Designing a nanobody against methylglyoxal synthase

The target is methylglyoxal synthase from Clostridioides difficile.

Target sequence: MNIALVAHDQMKNTMVGFCIGYESILKKYGLYATGTTGKRIMDETELNINRLASGPLGGDQQIGSLIVTQEIDLVIFLRDPLTSQAHETDIQALIRLCDVYHVPIATNLASAEIFIKALDRGELSWREVRKSKSQRI

Starting nanobody, numbered sequentially along the chain: EVQLVESGGGLVQPGGSLTLSCAASGSISSALLLAWYRQAPGKKRELVAGIFPGDFTLYMDSVKGRFTISRDNAKNSVYLQMNSLRAEDTAVYYCAALLDEGNSLRRYWGQGTLVTVSS

Predicted starting complex, target first:
Amino acid sequence: MNIALVAHDQMKNTMVGFCIGYESILKKYGLYATGTTGKRIMDETELNINRLASGPLGGDQQIGSLIVTQEIDLVIFLRDPLTSQAHETDIQALIRLCDVYHVPIATNLASAEIFIKALDRGELSWREVRKSKSQRI
Amino acid sequence: EVQLVESGGGLVQPGGSLTLSCAASGSISSALLLAWYRQAPGKKRELVAGIFPGDFTLYMDSVKGRFTISRDNAKNSVYLQMNSLRAEDTAVYYCAALLDEGNSLRRYWGQGTLVTVSS
């Protein structure tokens, strides 16, 4: 089970706080993050993060590729809904890929808390059955 | 700069209760995480309970249903109500606050308060 951790600039510190609080759960899983977010998390925790490129350098596209190949099982994407972002189109594409490939996505802290607790209870195990059915190229 | 001062630790018998308090010297209303950690002798420090923005709480499994974290922003204080205490709860308890101070993220710690659960 692998988790993608994505945060807009205004939400990066909130993501770090989330990872500090849920480190004992998160350490059980494979973790992916865009470059700056991944570094900030690892500076404050003992989590091992597969750091991708920064968002402007293609990090969102790297996460999208992992979603398409069923390498990502949960996306936590903390965004500031009150601020326009330069890569808004890329964000909508990521959400669409999660919809198409049935990857759970949390776009705020309240949803992320629910999903991480559900993951800890094994409630995402249906993804393994789905990945078996999708194991063709 | 924020200082955190814990109080309320002490000696208690198994099954007893304690309330820990943590007073902050500045505002904690916008904290990204308010937490209680504990460290038993010879063990690494571990998170016991936390409060996120929006007042979502988390607890380590061994204290769920027995411990309650809360805060009072008007008093700049964080509390840990500990009920049904057990010997394995014996540790130094630390209050922590993660604050976003403009361009820097700062984690503040108190000095710790000792809780001993012994018959």

All structures, and the effect attributed to each mutation, come from computational prediction rather than measurement.

The first variant carries L58N in CDR2, and predicted binding is improved over the starting design. The nanobody's Leu58 rests against target Gly21 and Tyr22. Asn58 keeps the tyrosine contact and forms a hydrogen bond to the backbone of Gly21. Glycine leaves its backbone relatively accessible, which may suit a small amide. This variant becomes the reference, the best design so far, on which further mutations are made.

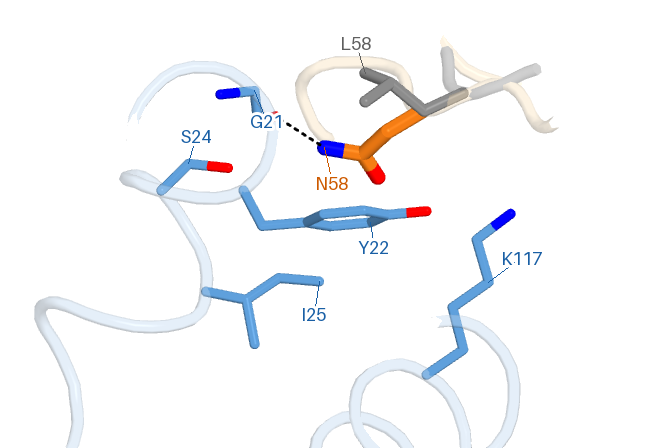
L58N, with the old side chain in gray, the new one in orange, and target residues including Gly21 and Tyr22 in blue. These views use one predicted model apiece and draw its polar contacts as dashes; the text follows the consensus of the predictions, so the two can differ.

With G54T, also in CDR2, predicted binding is slightly improved. Gly54 has no lasting contact with the target, whereas Thr54 lies against target Leu109 and Ala110 and hydrogen bonds to Glu113. Threonine offers both a methyl group and a hydroxyl, a plausible match for this partly nonpolar, partly charged patch. The mutation joins the reference.

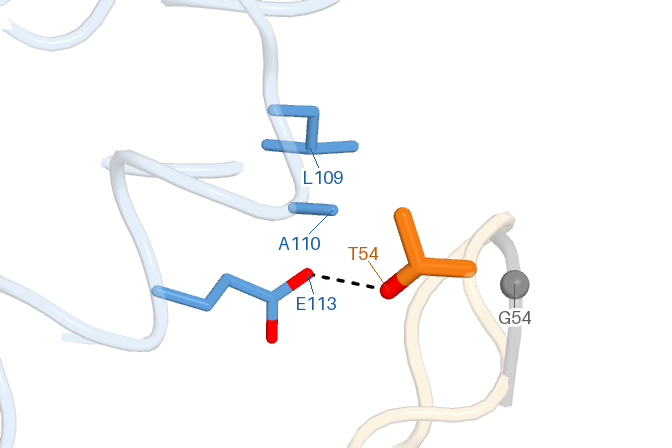
G54T beside target Leu109, Ala110 and Glu113.

T57Q leaves predicted binding essentially unchanged. Both threonine and glutamine at this CDR2 position hydrogen bond to target Lys117 through their backbone, which probably explains why the side chain matters little. The reference keeps Thr57.

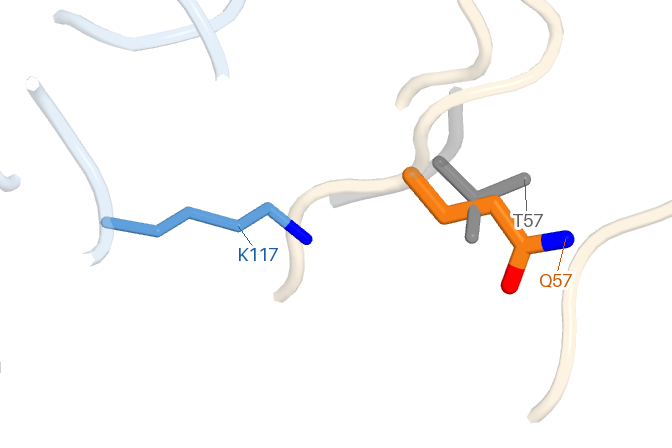
T57Q with target Lys117.

The CDR2 combination F52M+T54W+F56H also leaves predicted binding about the same. Phe52 touches target Gly21, Tyr22 and Glu113, while Met52 retains only Tyr22. Trp54 gives up the contacts of the threonine. His56 loses the contact Phe56 makes with target Ile114, but stays against Glu113 and adds a hydrogen bond to it. Gains and losses may offset each other, and none of these mutations is kept.

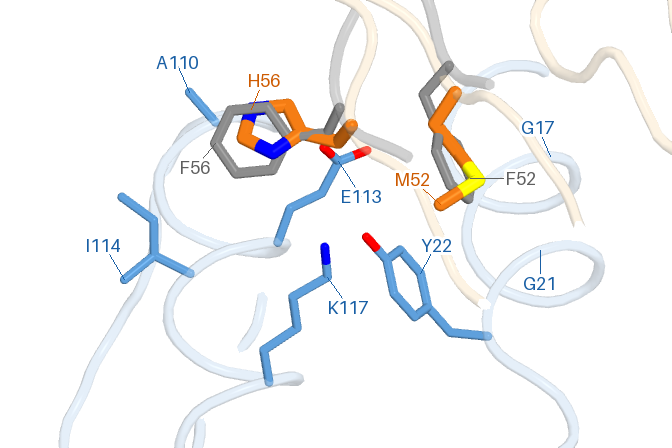
F52M and F56H among target residues including Tyr22, Glu113 and Ile114.

Predicted binding is reduced by L98Q in CDR3. Leu98 sits against Ile20 on a target helix, and Gln98 hardly reaches it. Nanobody Leu32 also loses its contact with target Thr14. Weaker nonpolar packing is a likely cost in this variant, one that new hydrogen bonds from the CDR3 backbone to target Asn13 do not appear to repay. The reference keeps Leu98.

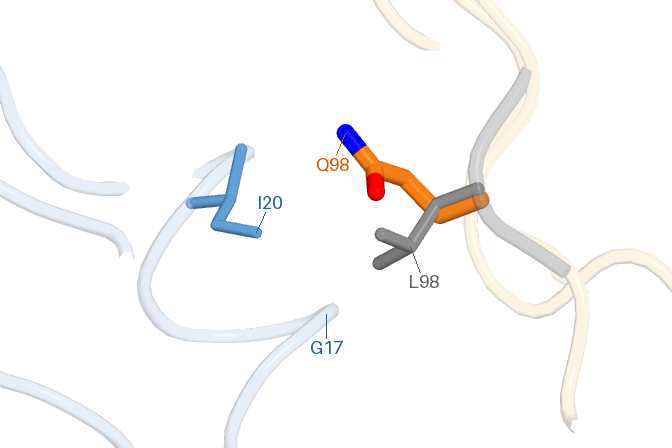
L98Q near target Gly17 and Ile20.

For T54W+N58V+L98N, predicted binding is roughly unchanged. Trp54 again finds no steady partner, Val58 touches target Gly21 and Tyr22 without the hydrogen bond, and Asn98 only grazes target Ile20. Meanwhile nanobody Phe52 and Phe56 shift toward target Phe18, Leu109 and Ala110, which might compensate. The contacts do not clearly explain the result, but a polar residue at 98 is evidently not always costly. The reference stays as it is.

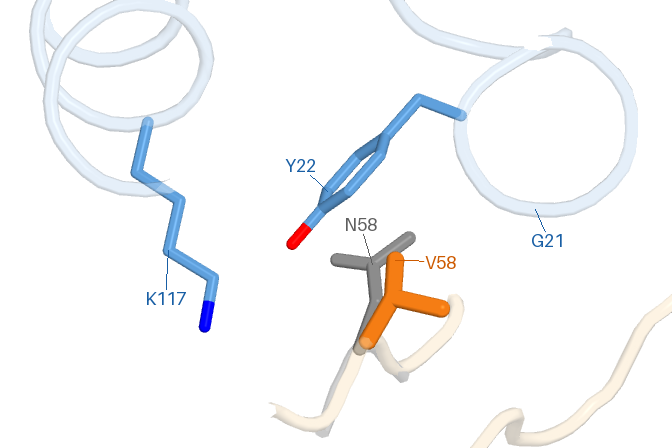
N58V with target Gly21, Tyr22 and Lys117.

In CDR3, G102L+L105Y+R107I makes no appreciable difference to predicted binding. Arg107 lies against target Ile20 and engages Glu44 through a salt bridge and a hydrogen bond to its backbone, whereas Ile107 scarcely meets either residue. Tyr105 keeps the leucine's contacts with target Asn13 and Val16 and adds a hydrogen bond to Glu44, perhaps standing in for the arginine. Leu102 makes no lasting contact. The variant is not carried forward.

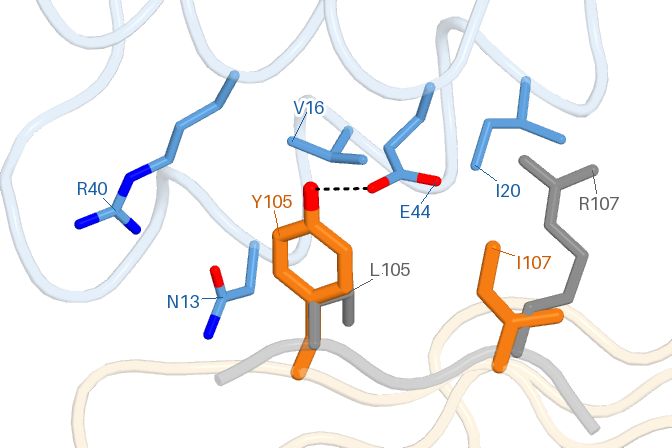
L105Y and R107I with target residues including Asn13, Val16, Ile20 and Glu44.

L33Q in CDR1 greatly reduces predicted binding. Leu33 covers target Ile20 and Gly21, while Gln33 makes only marginal contact with them. Nanobody Arg107 and Lys44 also lose their salt bridges to target Glu44 and Glu46, respectively. A polar amide seems poorly suited to this nonpolar stretch of helix, and the more distant losses suggest that Leu33 helps seat the whole nanobody. Leu33 is retained.

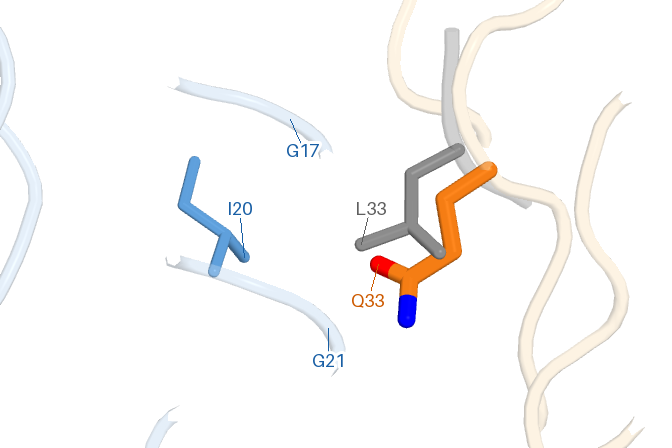
L33Q facing target Gly17, Ile20 and Gly21.

With L33I+T54G+R107K, predicted binding is again sharply reduced. Ile33 still meets target Ile20 but touches Gly17 in place of Gly21. Gly54 forfeits the threonine's contacts, and Lys107 keeps the hydrogen bond to the backbone of target Glu44 without the salt bridge or the Ile20 contact. Because other changes at 54 and 107 are tolerated, the different branching of Ile33 is a reasonable suspect, although this variant does not isolate it. The reference stands.

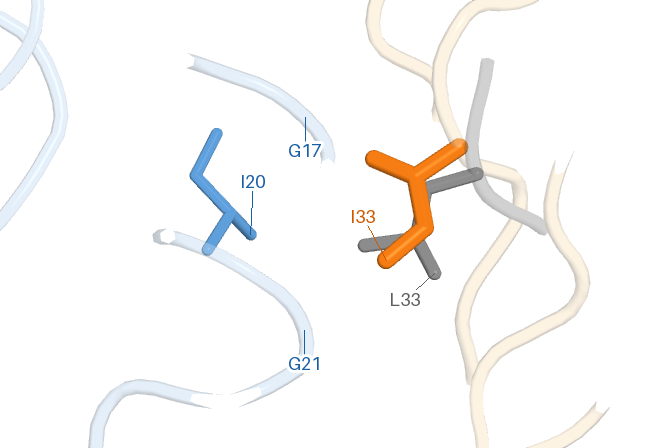
L33I alongside target Gly17, Ile20 and Gly21.

The single mutation F52V brings a large reduction in predicted binding. The phenylalanine spans target Gly21, Tyr22 and Glu113, whereas valine only brushes the last two. Since methionine is tolerated here in combination, the likely problem is valine's short reach more than the missing aromatic ring. Phe52 stays in the reference.

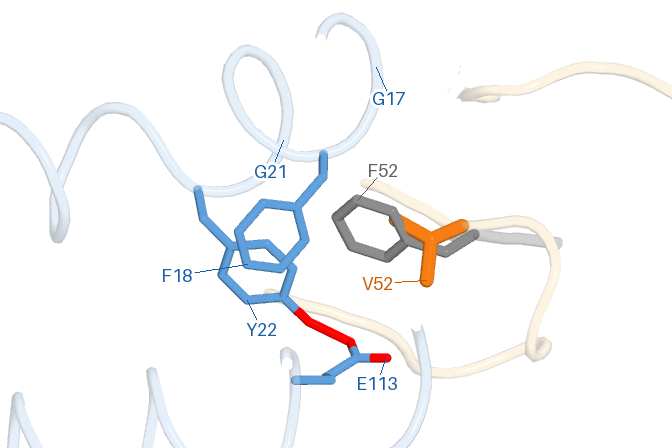
F52V with target residues including Gly21, Tyr22 and Glu113.

Next comes P53I+F56G+L98Y, and predicted binding is improved. Ile53 has less contact with target Leu109 than the proline does, Gly56 gives up most of the packing against target Glu113 and Ile114, and Tyr98 maintains the contact with target Ile20. Elsewhere, nanobody Phe52 gains target Gly17 and Phe18, and the backbone of Gly102 hydrogen bonds to target Asn13, while Arg107 lets go of target Glu44. The mutated residues' own contacts do not explain the gain. Removing a proline and adding a glycine may let CDR2 settle differently around Phe52. All three mutations enter the reference.

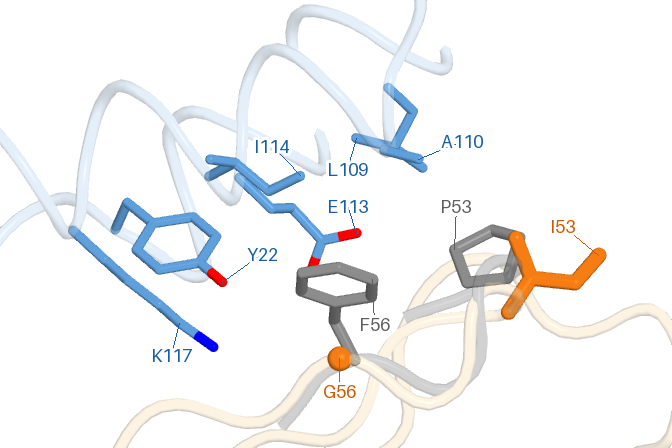
F56G and P53I near target residues including Leu109, Glu113 and Ile114.

After D100S in CDR3, predicted binding is about the same as for the new reference. Asp100 touches and hydrogen bonds to target Asn13, which Ser100 hardly reaches. The CDR3 backbone also bonds to Asn13, so the aspartate may be dispensable. The mutation is not adopted.

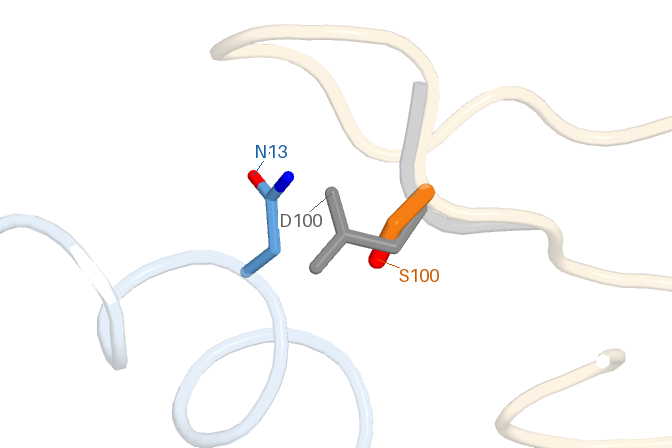
D100S next to target Asn13.

S29A+F52L+N103D likewise leaves predicted binding effectively unchanged. Nanobody positions 29 and 103 have little or no contact with the target before or after. Leu52 loses target Gly17 and Gly21, keeps Phe18, Tyr22 and Glu113, and adds Leu109. This supports the idea that a sufficiently long hydrophobic side chain can serve at 52. The reference is not replaced.

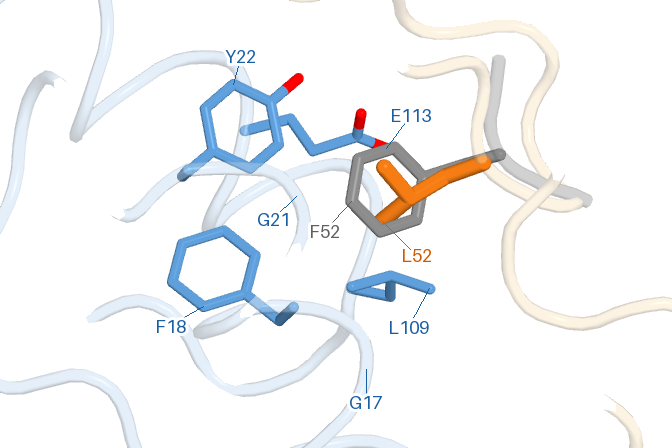
F52L among target residues including Phe18, Tyr22, Leu109 and Glu113.

The reversion Y98L has no clear effect on predicted binding. Both residues lie against target Ile20. With leucine, nanobody Arg107 regains its salt bridge to target Glu44, while Ser104 and Leu105 lose their backbone hydrogen bonds to target Asn13. The earlier gain from P53I+F56G+L98Y therefore probably comes from one or both CDR2 mutations. The reference keeps Tyr98.

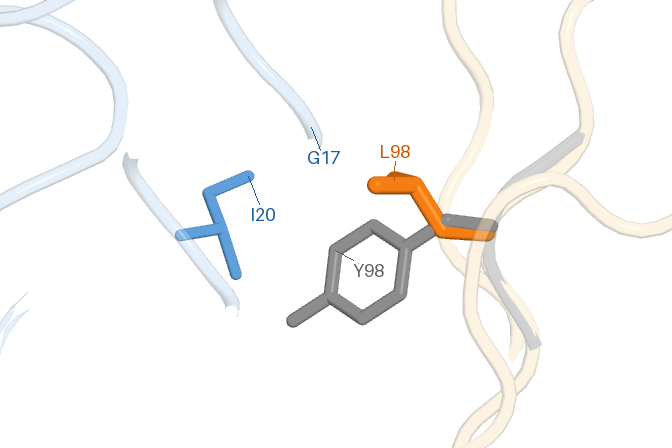
Y98L with target Gly17 and Ile20.

The best design overall is P53I+G54T+F56G+L58N+L98Y. Its predicted binding is greatly improved over the start, and its interface is modelled with confidence.

Final sequence: EVQLVESGGGLVQPGGSLTLSCAASGSISSALLLAWYRQAPGKKRELVAGIFITDGTNYMDSVKGRFTISRDNAKNSVYLQMNSLRAEDTAVYYCAAYLDEGNSLRRYWGQGTLVTVSS

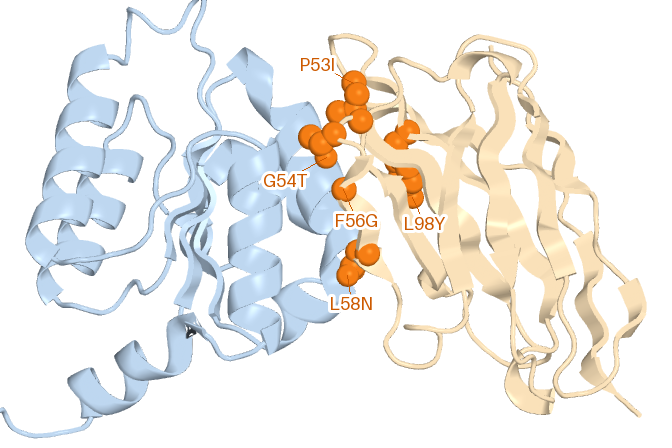
The final complex, with the target in pale blue, the nanobody in pale orange, and side chains that differ from the start as orange spheres.

Against this target, the predictions favor hydrophobic coverage of the helical surface from Gly17 to Tyr22. Nanobody positions 33 and 52 matter most clearly. They favor leucine at 33, against target Ile20, and a long nonpolar side chain at 52, where phenylalanine serves and leucine or methionine is tolerated alongside other mutations. At 98, leucine and tyrosine do about equally well against Ile20.

Around this core, the predictions favor small polar side chains: asparagine at 58 for the backbone of target Gly21 and, slightly, threonine at 54 for target Leu109, Ala110 and Glu113. Ile53 and Gly56 appear favorable as a pair, though their separate effects are unknown. CDR3 holds target Asn13 largely through its backbone, and the side-chain bonds of nanobody Asp100 and Arg107 seem replaceable.

The changes to avoid, according to the predictions, are those that thin the central packing, above all glutamine at 33 and valine at 52, and less severely glutamine at 98. Even isoleucine at 33 deserves caution.